# Reading a minibinder interface, side chain by side chain

The target is methylated-DNA--protein-cysteine methyltransferase from Thermotogota.

Target sequence: MERIGIVNIPLGSVIIEVESGKLIAVRLTNEVLQEKELSIFTKQFKEYFAGKRKIFDLPYVLELPEFSKRVLEYIRNIPYGQVMTYKQVAEALGKPGGARAVGQAMRRNPLPVLFPCHRVVAKDGMGGFLGGQEWKQFLLSLEGSRYVAK

Starting binder: SNLTPEEQEAEDKRISREIWKDKDFRKAFKKKFEKWLGKNASEEKFKKLALNFAPYLAPFYLYVKLAQ

The two are predicted to dock like this:
């Protein structure tokens, strides 16, 4: 049985989908929707967006091709408030020259925020993000991050 | 942290009232929410809405200031 949670913040709404007690999707929209509580899932997202939670502890399902899973599981190790470049992520995964492939894998992230693809940036700027640049800039600002990696 | 939930709520609202003193922020907030409340809504209506976002207003304030 699928369950929906909705967290409203000034930038818009965070839509949280849960199936069989596990998070299966997170979507970000600039539209303000009707708020809807969903137990620990909405609680932790509310805490994160209020700047009061740095680490999520939520059950999830991540059904993706193996390389995409490796990318997403690796970027979860990027600490709150820090960033890595696409190139740095590719090198860490043993795939030098694979920055574009890393970017493709992250565009398929069904669980942004929980799997922090916003913490991966281009060498010369913020780079892309599933939710658009407003959401990426907001998430980086929330975390106190400088988005130019050094 | 060290605050009870009630103390944290009060602190969140105190910070939000301080944020609301920034006129550039008020302008950005009203522009964002004018479709919701109406262009002719009173300053007090916008302030009340902003305070209802109290736990999230500080992170949004930082975003607005950095985007300028």
């Amino acid at each position: 049985m699928e369950r929906i949670g909705i967290v409203n913040i000034p930038l818009g709404s965070v839509i949280i989908e849960v199936e069989s007690g596990k998070l299966i999707a997170v979507r970000l929209t600039n539209e303000v929707l009707q708020e809807k509580e969903l137990s620990i899932f909405t609680k932790q997202f509310k805490e994160y967006f209020a700047g009061k939670r740095k680490i999520f502890d939520l059950p999830y399902v991540l059904e993706l091709p193996e390389f995409s899973k490796r990318v997403l599981e690796y970027i979860r190790n990027i600490p709150y408030g820090q960033v890595m470049t696409y190139k740095q992520v590719a090198e860490a995964l043993g795939k030098p020259g694979g920055a574009r492939a890393v970017g493709q894998a992250m565009r398929r992230n069904p669980l942004p925020v929980l799997f922090p693809c916003h913490r991966v940036v281009a060498k010369d700027g913020m780079g892309g993000f599933l939710g658009g640049q407003e959401w990426k800039q907001f998430l980086l600002s929330l975390e106190g991050s400088r988005y130019v990696a050094k | 942290s060290n605050l009870t939930p009630e103390e944290q709520e009060a602190e969140d609202k105190r910070i939000s009232r301080e944020i609301w003193k920034d006129k550039d922020f008020r302008k950005a907030f009203k522009k964002k929410f004018e479709k919701w409340l109406g262009k002719n809504a009173s300053e007090e209506k916008f302030k009340k809405l902003a305070l209802n976002f109290a736990p999230y207003l500080a992170p949004f304030y930082l975003y607005v200031k950095l985007a300028q």

All structures and binding outcomes here are computed predictions, untested by experiment.

## Helices 2 and 3 against the target

In the starting binder, our first parent sequence, Tyr63 on helix 3 rests against target Leu11, Gln137 and Phe138. What effect does Tyr63Thr have on binding?

Result: Predicted binding suffers, and the parent sequence stays. The variant cannot be placed reliably, perhaps because threonine is too short to cover the ring's patch.

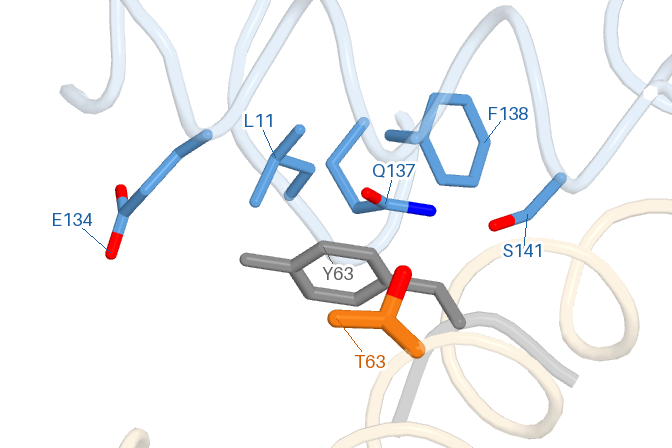
Tyr63Thr overlaid on the parent's pose, with the old side chain gray, the new one orange, and target residues including Leu11, Gln137 and Phe138 blue. Here and below, any dashes link polar atoms that lie close in one sampled model; the text follows the consensus of the predictions, so the two can differ.

Binder Trp36, on helix 2, leans on target Val32. How would binding shift with Trp36Arg?

Result: It is predicted to strengthen greatly, and this variant becomes the parent sequence. Arginine only grazes Val32, so contacts do not explain the gain. A polar tip may suit this spot better than a bulky indole.

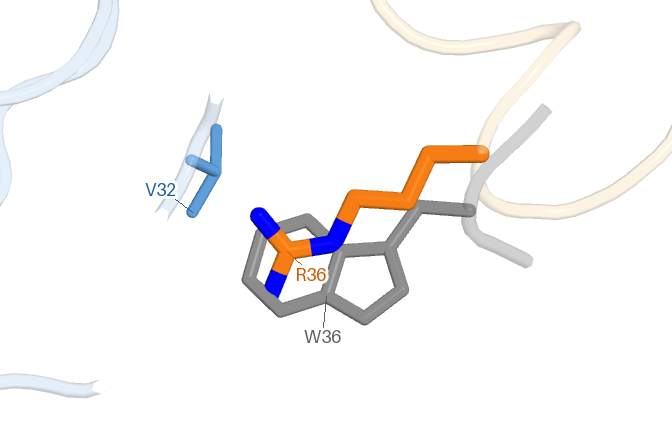
Trp36Arg beside target Val32.

Binder Gln8, on helix 1, brushes target Lys52, while Phe53 on helix 3 covers target Ile9 and Pro10. After Gln8Tyr and Phe53Ser, how well does the design bind?

Result: Far less well, by prediction, with no dependable pose. Losing the ring's loop packing is a plausible cause, but the two replacements cannot be separated. Neither is kept.

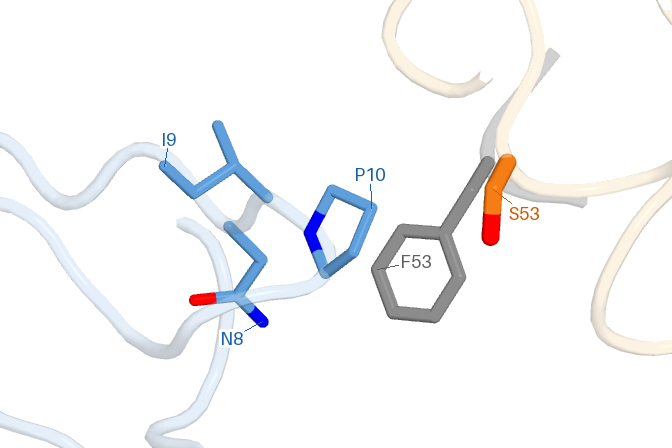
Phe53Ser with target Asn8, Ile9 and Pro10.

The next step returns to binder Arg36 and its faint contact with target Val32. Is Arg36Tyr favourable or unfavourable?

Result: Neither; it looks neutral in the model, so arginine stays. Tyrosine lies against Val32 and hydrogen-bonds to its backbone, while packing shifts at binder Phe53 and Pro59. New contacts need not mean a better design.

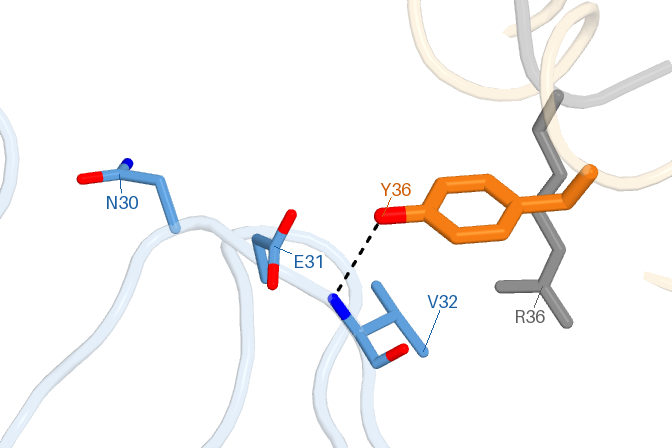
Arg36Tyr with target Asn30, Glu31 and Val32.

Binder Phe60, on helix 3, sits against target Pro10. What does Phe60Ala do to binding?

Result: Modelled binding suffers badly, and the replacement is dropped. No convincing complex forms, suggesting that proline needs the broad face of an aromatic ring here.

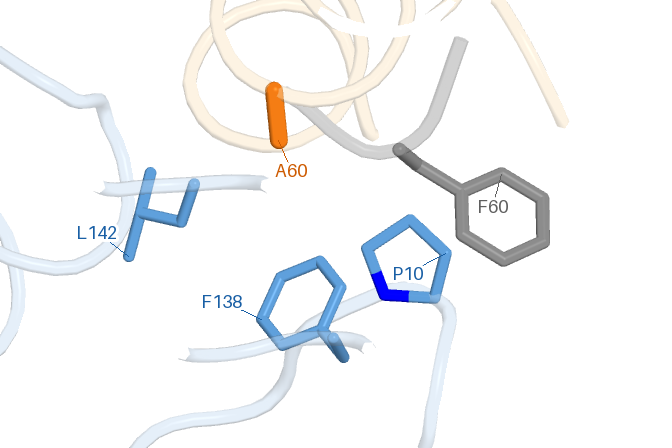
Phe60Ala overlaid on the parent's pose, with target Pro10, Phe138 and Leu142.

Binder Phe33, on helix 2, shares target Pro10 with binder Phe60. How would binding shift with Phe33Gln and Phe60Tyr?

Result: It is expected to strengthen, and both enter the parent sequence. Gln33 hydrogen-bonds to the Pro10 backbone, while Tyr60 covers target Pro10 and Leu11. Binder Arg36 now bonds to target Ile9's backbone and settles against Val32. Pairing the loop's backbone while keeping a ring may help, though neither replacement earns the credit alone.

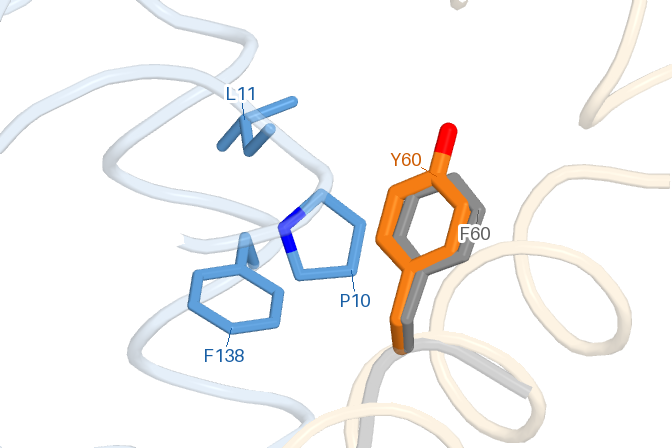
Phe60Tyr with target Pro10, Leu11 and Phe138.

## Around target Lys46 and Lys52

Binder Arg36 holds target Ile9 and Val32, and Tyr56 on helix 3 spans target Ile9, Pro10, Lys46, Phe49 and Ala50. How well does the design bind after Arg36Ala and Tyr56Arg?

Result: Less well in the prediction, so both are discarded. Ala36 makes no lasting contact. Arg56 bonds to target Asn8's backbone and forms a salt bridge with Glu35, but loses Pro10 and brings positive charge near Lys46. Either replacement could be responsible, and packing also shifts elsewhere.

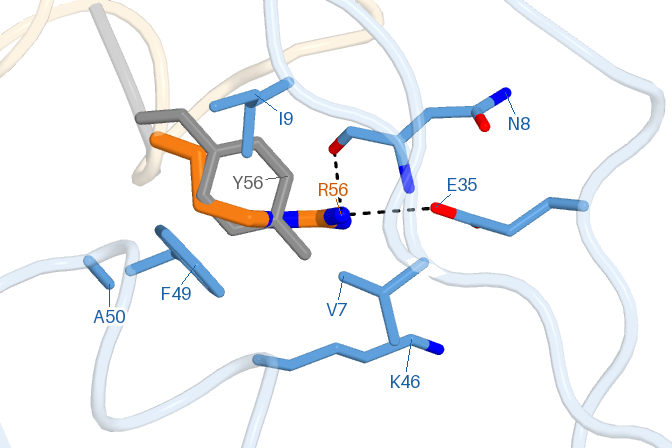
Tyr56Arg among target residues including Asn8, Glu35, Lys46 and Phe49.

Binder Asp12, on helix 1, forms a salt bridge with target Lys52. Is Asp12Arg favourable or unfavourable?

Result: Strongly unfavourable for computed binding, so aspartate stays. Arginine sits close to Lys52, probably turning attraction into repulsion, and binder Gln8 also loses its hold on that lysine.

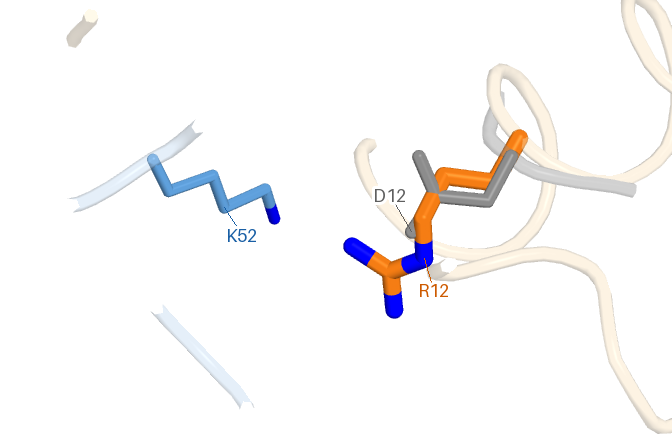
Asp12Arg beside target Lys52.

## Along binder helix 3

Binder Phe53 now lies across target Asn8, Ile9 and Pro10, and binder Tyr63 meets target Gln137 and Phe138. What is the effect of Phe53Trp with Tyr63His?

Result: Predicted binding suffers severely, with no trustworthy pose, and neither is kept. Both positions remain aromatic, so ring size or polarity may matter at one or both.

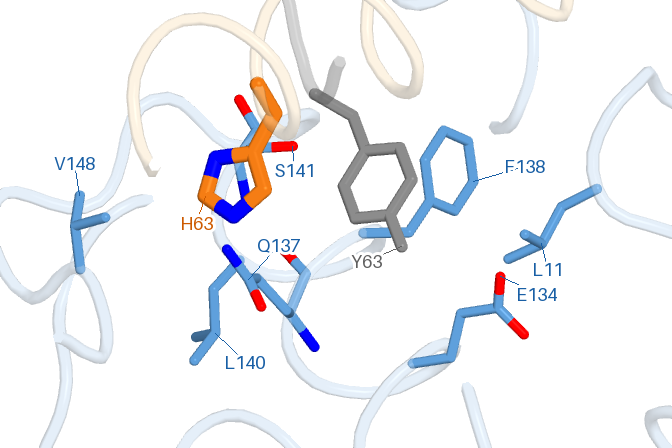
Tyr63His overlaid on the parent's pose, near target Leu11, Gln137 and Phe138.

Binder Pro59 touches target Leu142, while binder Phe53 still covers the Pro10 loop. How would binding shift with Phe53Arg and Pro59Ile?

Result: It is predicted to weaken sharply, leaving the parent sequence unchanged. The complex is too uncertain to interpret, though a charge on the apolar loop or crowding at position 59 could contribute.

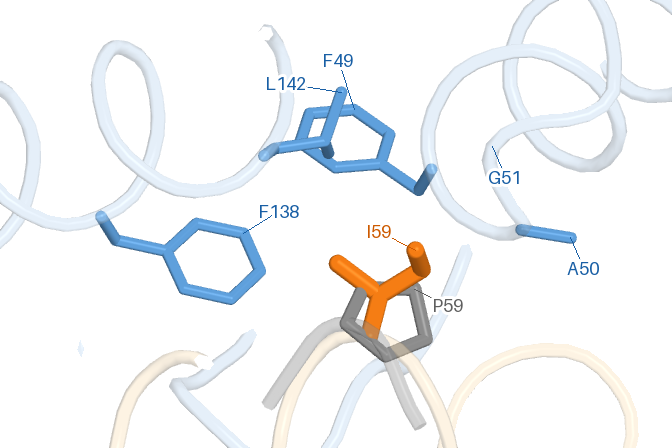
Pro59Ile near target Phe49, Ala50, Phe138 and Leu142.

Binder Leu62 has no steady partner, and Ala67 only skims target Gln137. After Leu62Thr and Ala67Gln, how well does the design bind?

Result: Better than before, by prediction, and both carry forward. Thr62 brushes target Ser141, Gln67 brushes target Gln137 and Ala149, and binder Tyr63 gains packing against Ser141. Polar side chains may suit this rim, although their separate contributions are unknown.

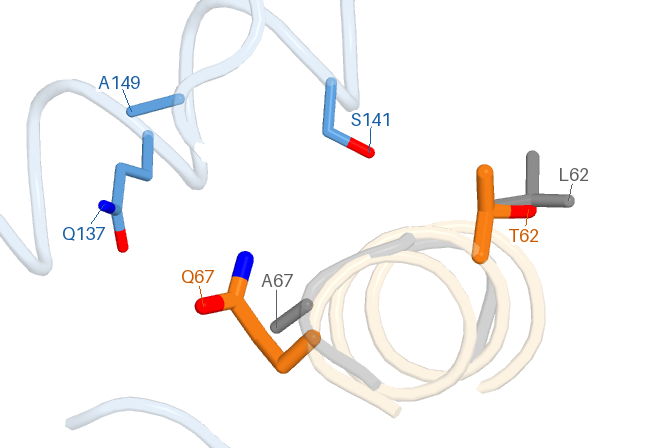
Leu62Thr and Ala67Gln with target Gln137, Ser141 and Ala149.

Binder Leu57 just reaches target Pro10. Is Leu57Met favourable or unfavourable?

Result: Favourable in the model, and methionine joins the parent sequence. Its own contact remains faint, but binder Phe53 picks up packing on target Asn8. The unbranched chain may let its neighbours settle.

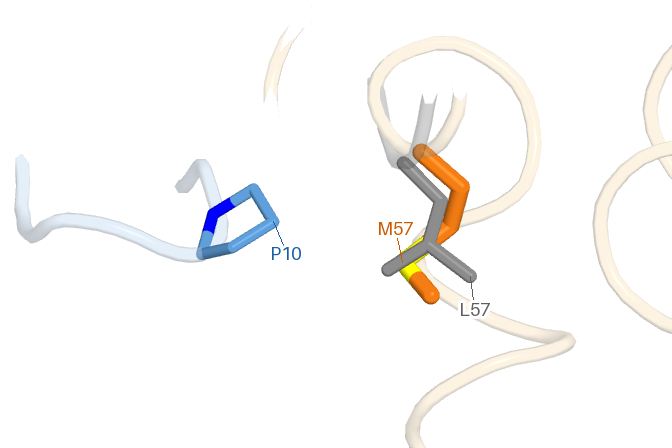
Leu57Met beside target Pro10.

Binder Pro55 grazes target Ala50, while binder Tyr63 rests on target Gln137, Phe138 and Ser141. What effect do Pro55Val and Tyr63His have together?

Result: Computed binding suffers heavily, no reliable pose emerges, and both are dropped. Histidine features in a second large loss, which casts suspicion on it without isolating it.

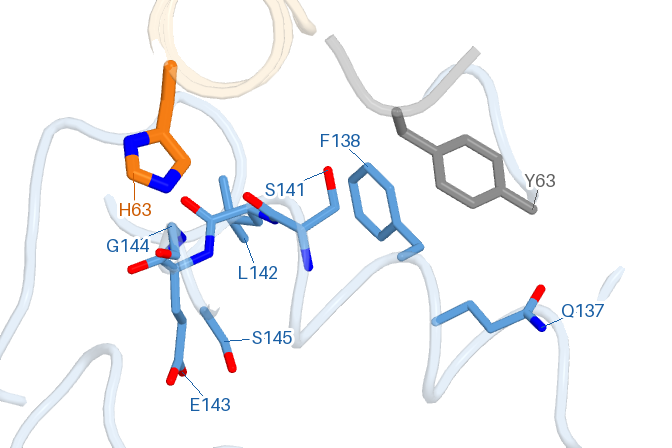
Tyr63His overlaid on the parent's pose, near target Gln137, Phe138, Ser141 and Leu142.

## The target's Phe138 helix and the interface edges

Binder Gln8 lies against target Lys52, and binder Tyr63 against target Gln137, Phe138 and Ser141. How would binding shift with Gln8Tyr and Tyr63Arg?

Result: It is expected to weaken greatly, so neither is kept. The binder's placement is uncertain. Losing the ring at 63 could explain this, but Gln8Tyr also appears in an earlier large loss.

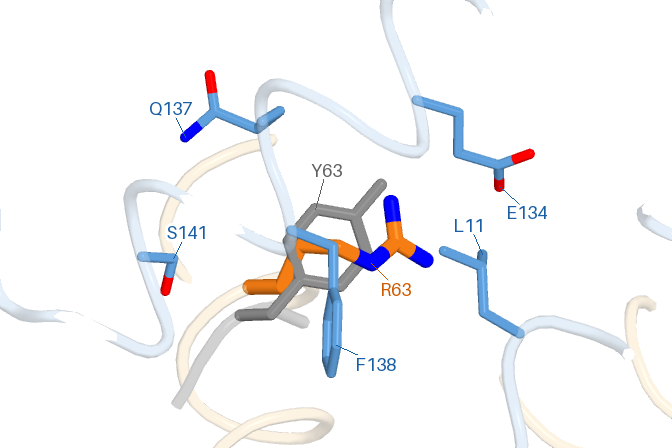
Tyr63Arg near target Glu134, Gln137, Phe138 and Ser141.

Binder Arg36 bonds to target Ile9's backbone and leans on Val32, while binder Tyr63 covers the Phe138 patch. How well does the design bind after Arg36Phe and Tyr63Ile?

Result: Much less well, as modelled, and the parent sequence stands. Phe36 keeps Val32 but loses the hydrogen bond, and Ile63 misses target Ser141. Despite some new contacts elsewhere, the salt bridges from binder Asp12 and Lys32 disappear, suggesting a wider disturbance.

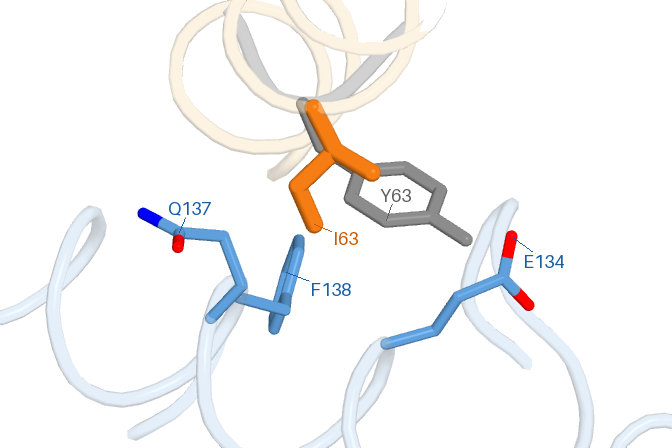
Tyr63Ile with the parent overlaid on the new pose, beside target Glu134, Gln137 and Phe138.

Binder Gln67, near the end of helix 3, lightly touches target Gln137. Is Gln67Met favourable or unfavourable?

Result: Neither; the prediction is neutral, and glutamine stays. Methionine sits more firmly against Gln137, but this peripheral contact seems to count for little.

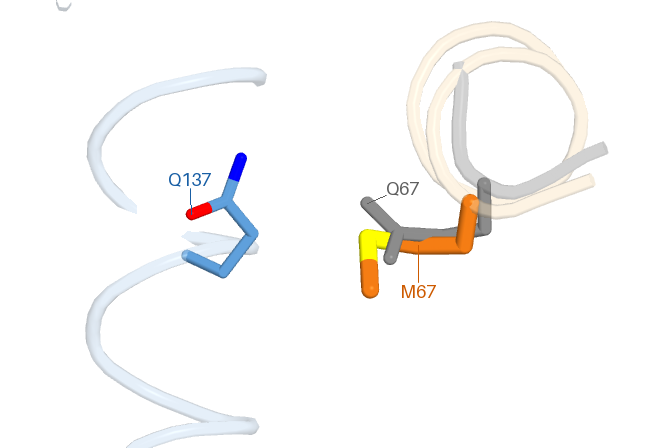
Gln67Met beside target Gln137.

Binder Lys32, on helix 2, lies against target Leu11, bonds to its backbone and forms a salt bridge with target Glu134. What effect does Lys32Asn have?

Result: Predicted binding is essentially unaltered, and lysine stays. Asn32 merely brushes target Pro10, and binder Tyr60 loses Leu11. Binder Lys35 takes over the backbone bond, however, which may compensate.

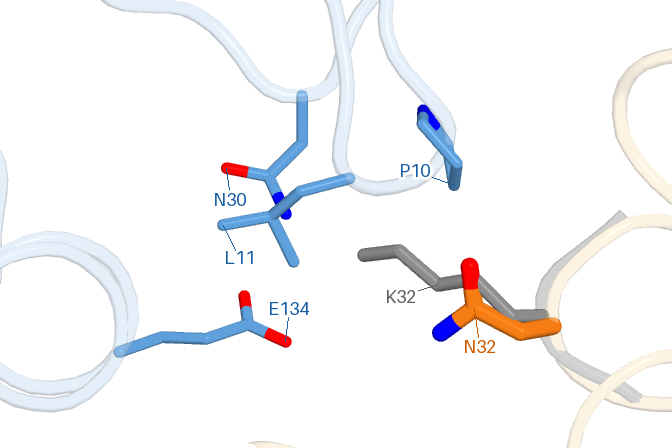
Lys32Asn with target Pro10, Leu11, Asn30 and Glu134.

Binder Tyr63 still covers target Gln137, Phe138 and Ser141. How would binding shift with Tyr63Gln alone?

Result: It is predicted to weaken greatly, so tyrosine stays. Glutamine keeps Phe138 and bonds to target Glu134's backbone, but loses Gln137 and Ser141. The hydrogen bond apparently cannot replace the ring's broad packing.

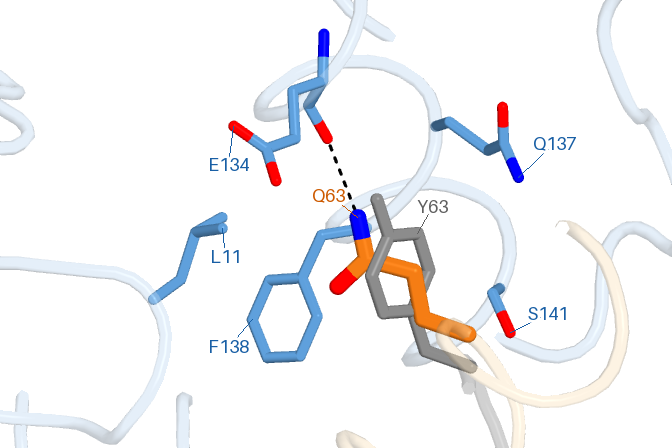
Tyr63Gln near target Glu134, Gln137, Phe138 and Ser141.

## What this target wants from a binder

The best design carries Phe33Gln, Trp36Arg, Leu57Met, Phe60Tyr, Leu62Thr and Ala67Gln. It has a confidently modelled interface and is predicted to bind far better than the start.

Final binder: SNLTPEEQEAEDKRISREIWKDKDFRKAFKKKQEKRLGKNASEEKFKKLALNFAPYMAPYYTYVKLQQ

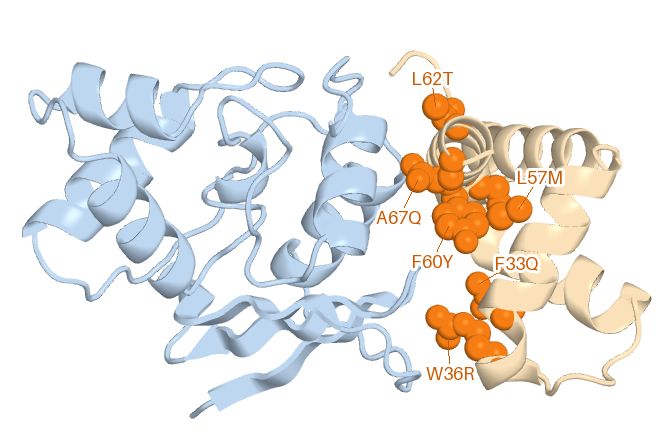
The final complex, with the target pale blue, the binder pale orange and side chains that differ from the start as orange spheres.

The predictions favour an aromatic face on binder helix 3: Phe53, Tyr56 and Tyr60 around the target's Pro10 loop, and Tyr63 against its Phe138 helix. Single replacements support the rings at 60 and 63, while the evidence for 53 and 56 comes only from paired changes.

Around that core, they favour polar side chains that reach the loop's backbone, as binder Gln33 and Arg36 do, and an acid at 12 facing target Lys52. Methionine is preferred to leucine at binder position 57, and Thr62 with Gln67 suits the rim. Asparagine at 32, tyrosine at 36 and methionine at 67 are tolerated.

The predictions argue against tryptophan at 36, positive charge facing Lys52 and possibly Lys46, and trading the rings at 60 or 63 for small or non-aromatic polar side chains.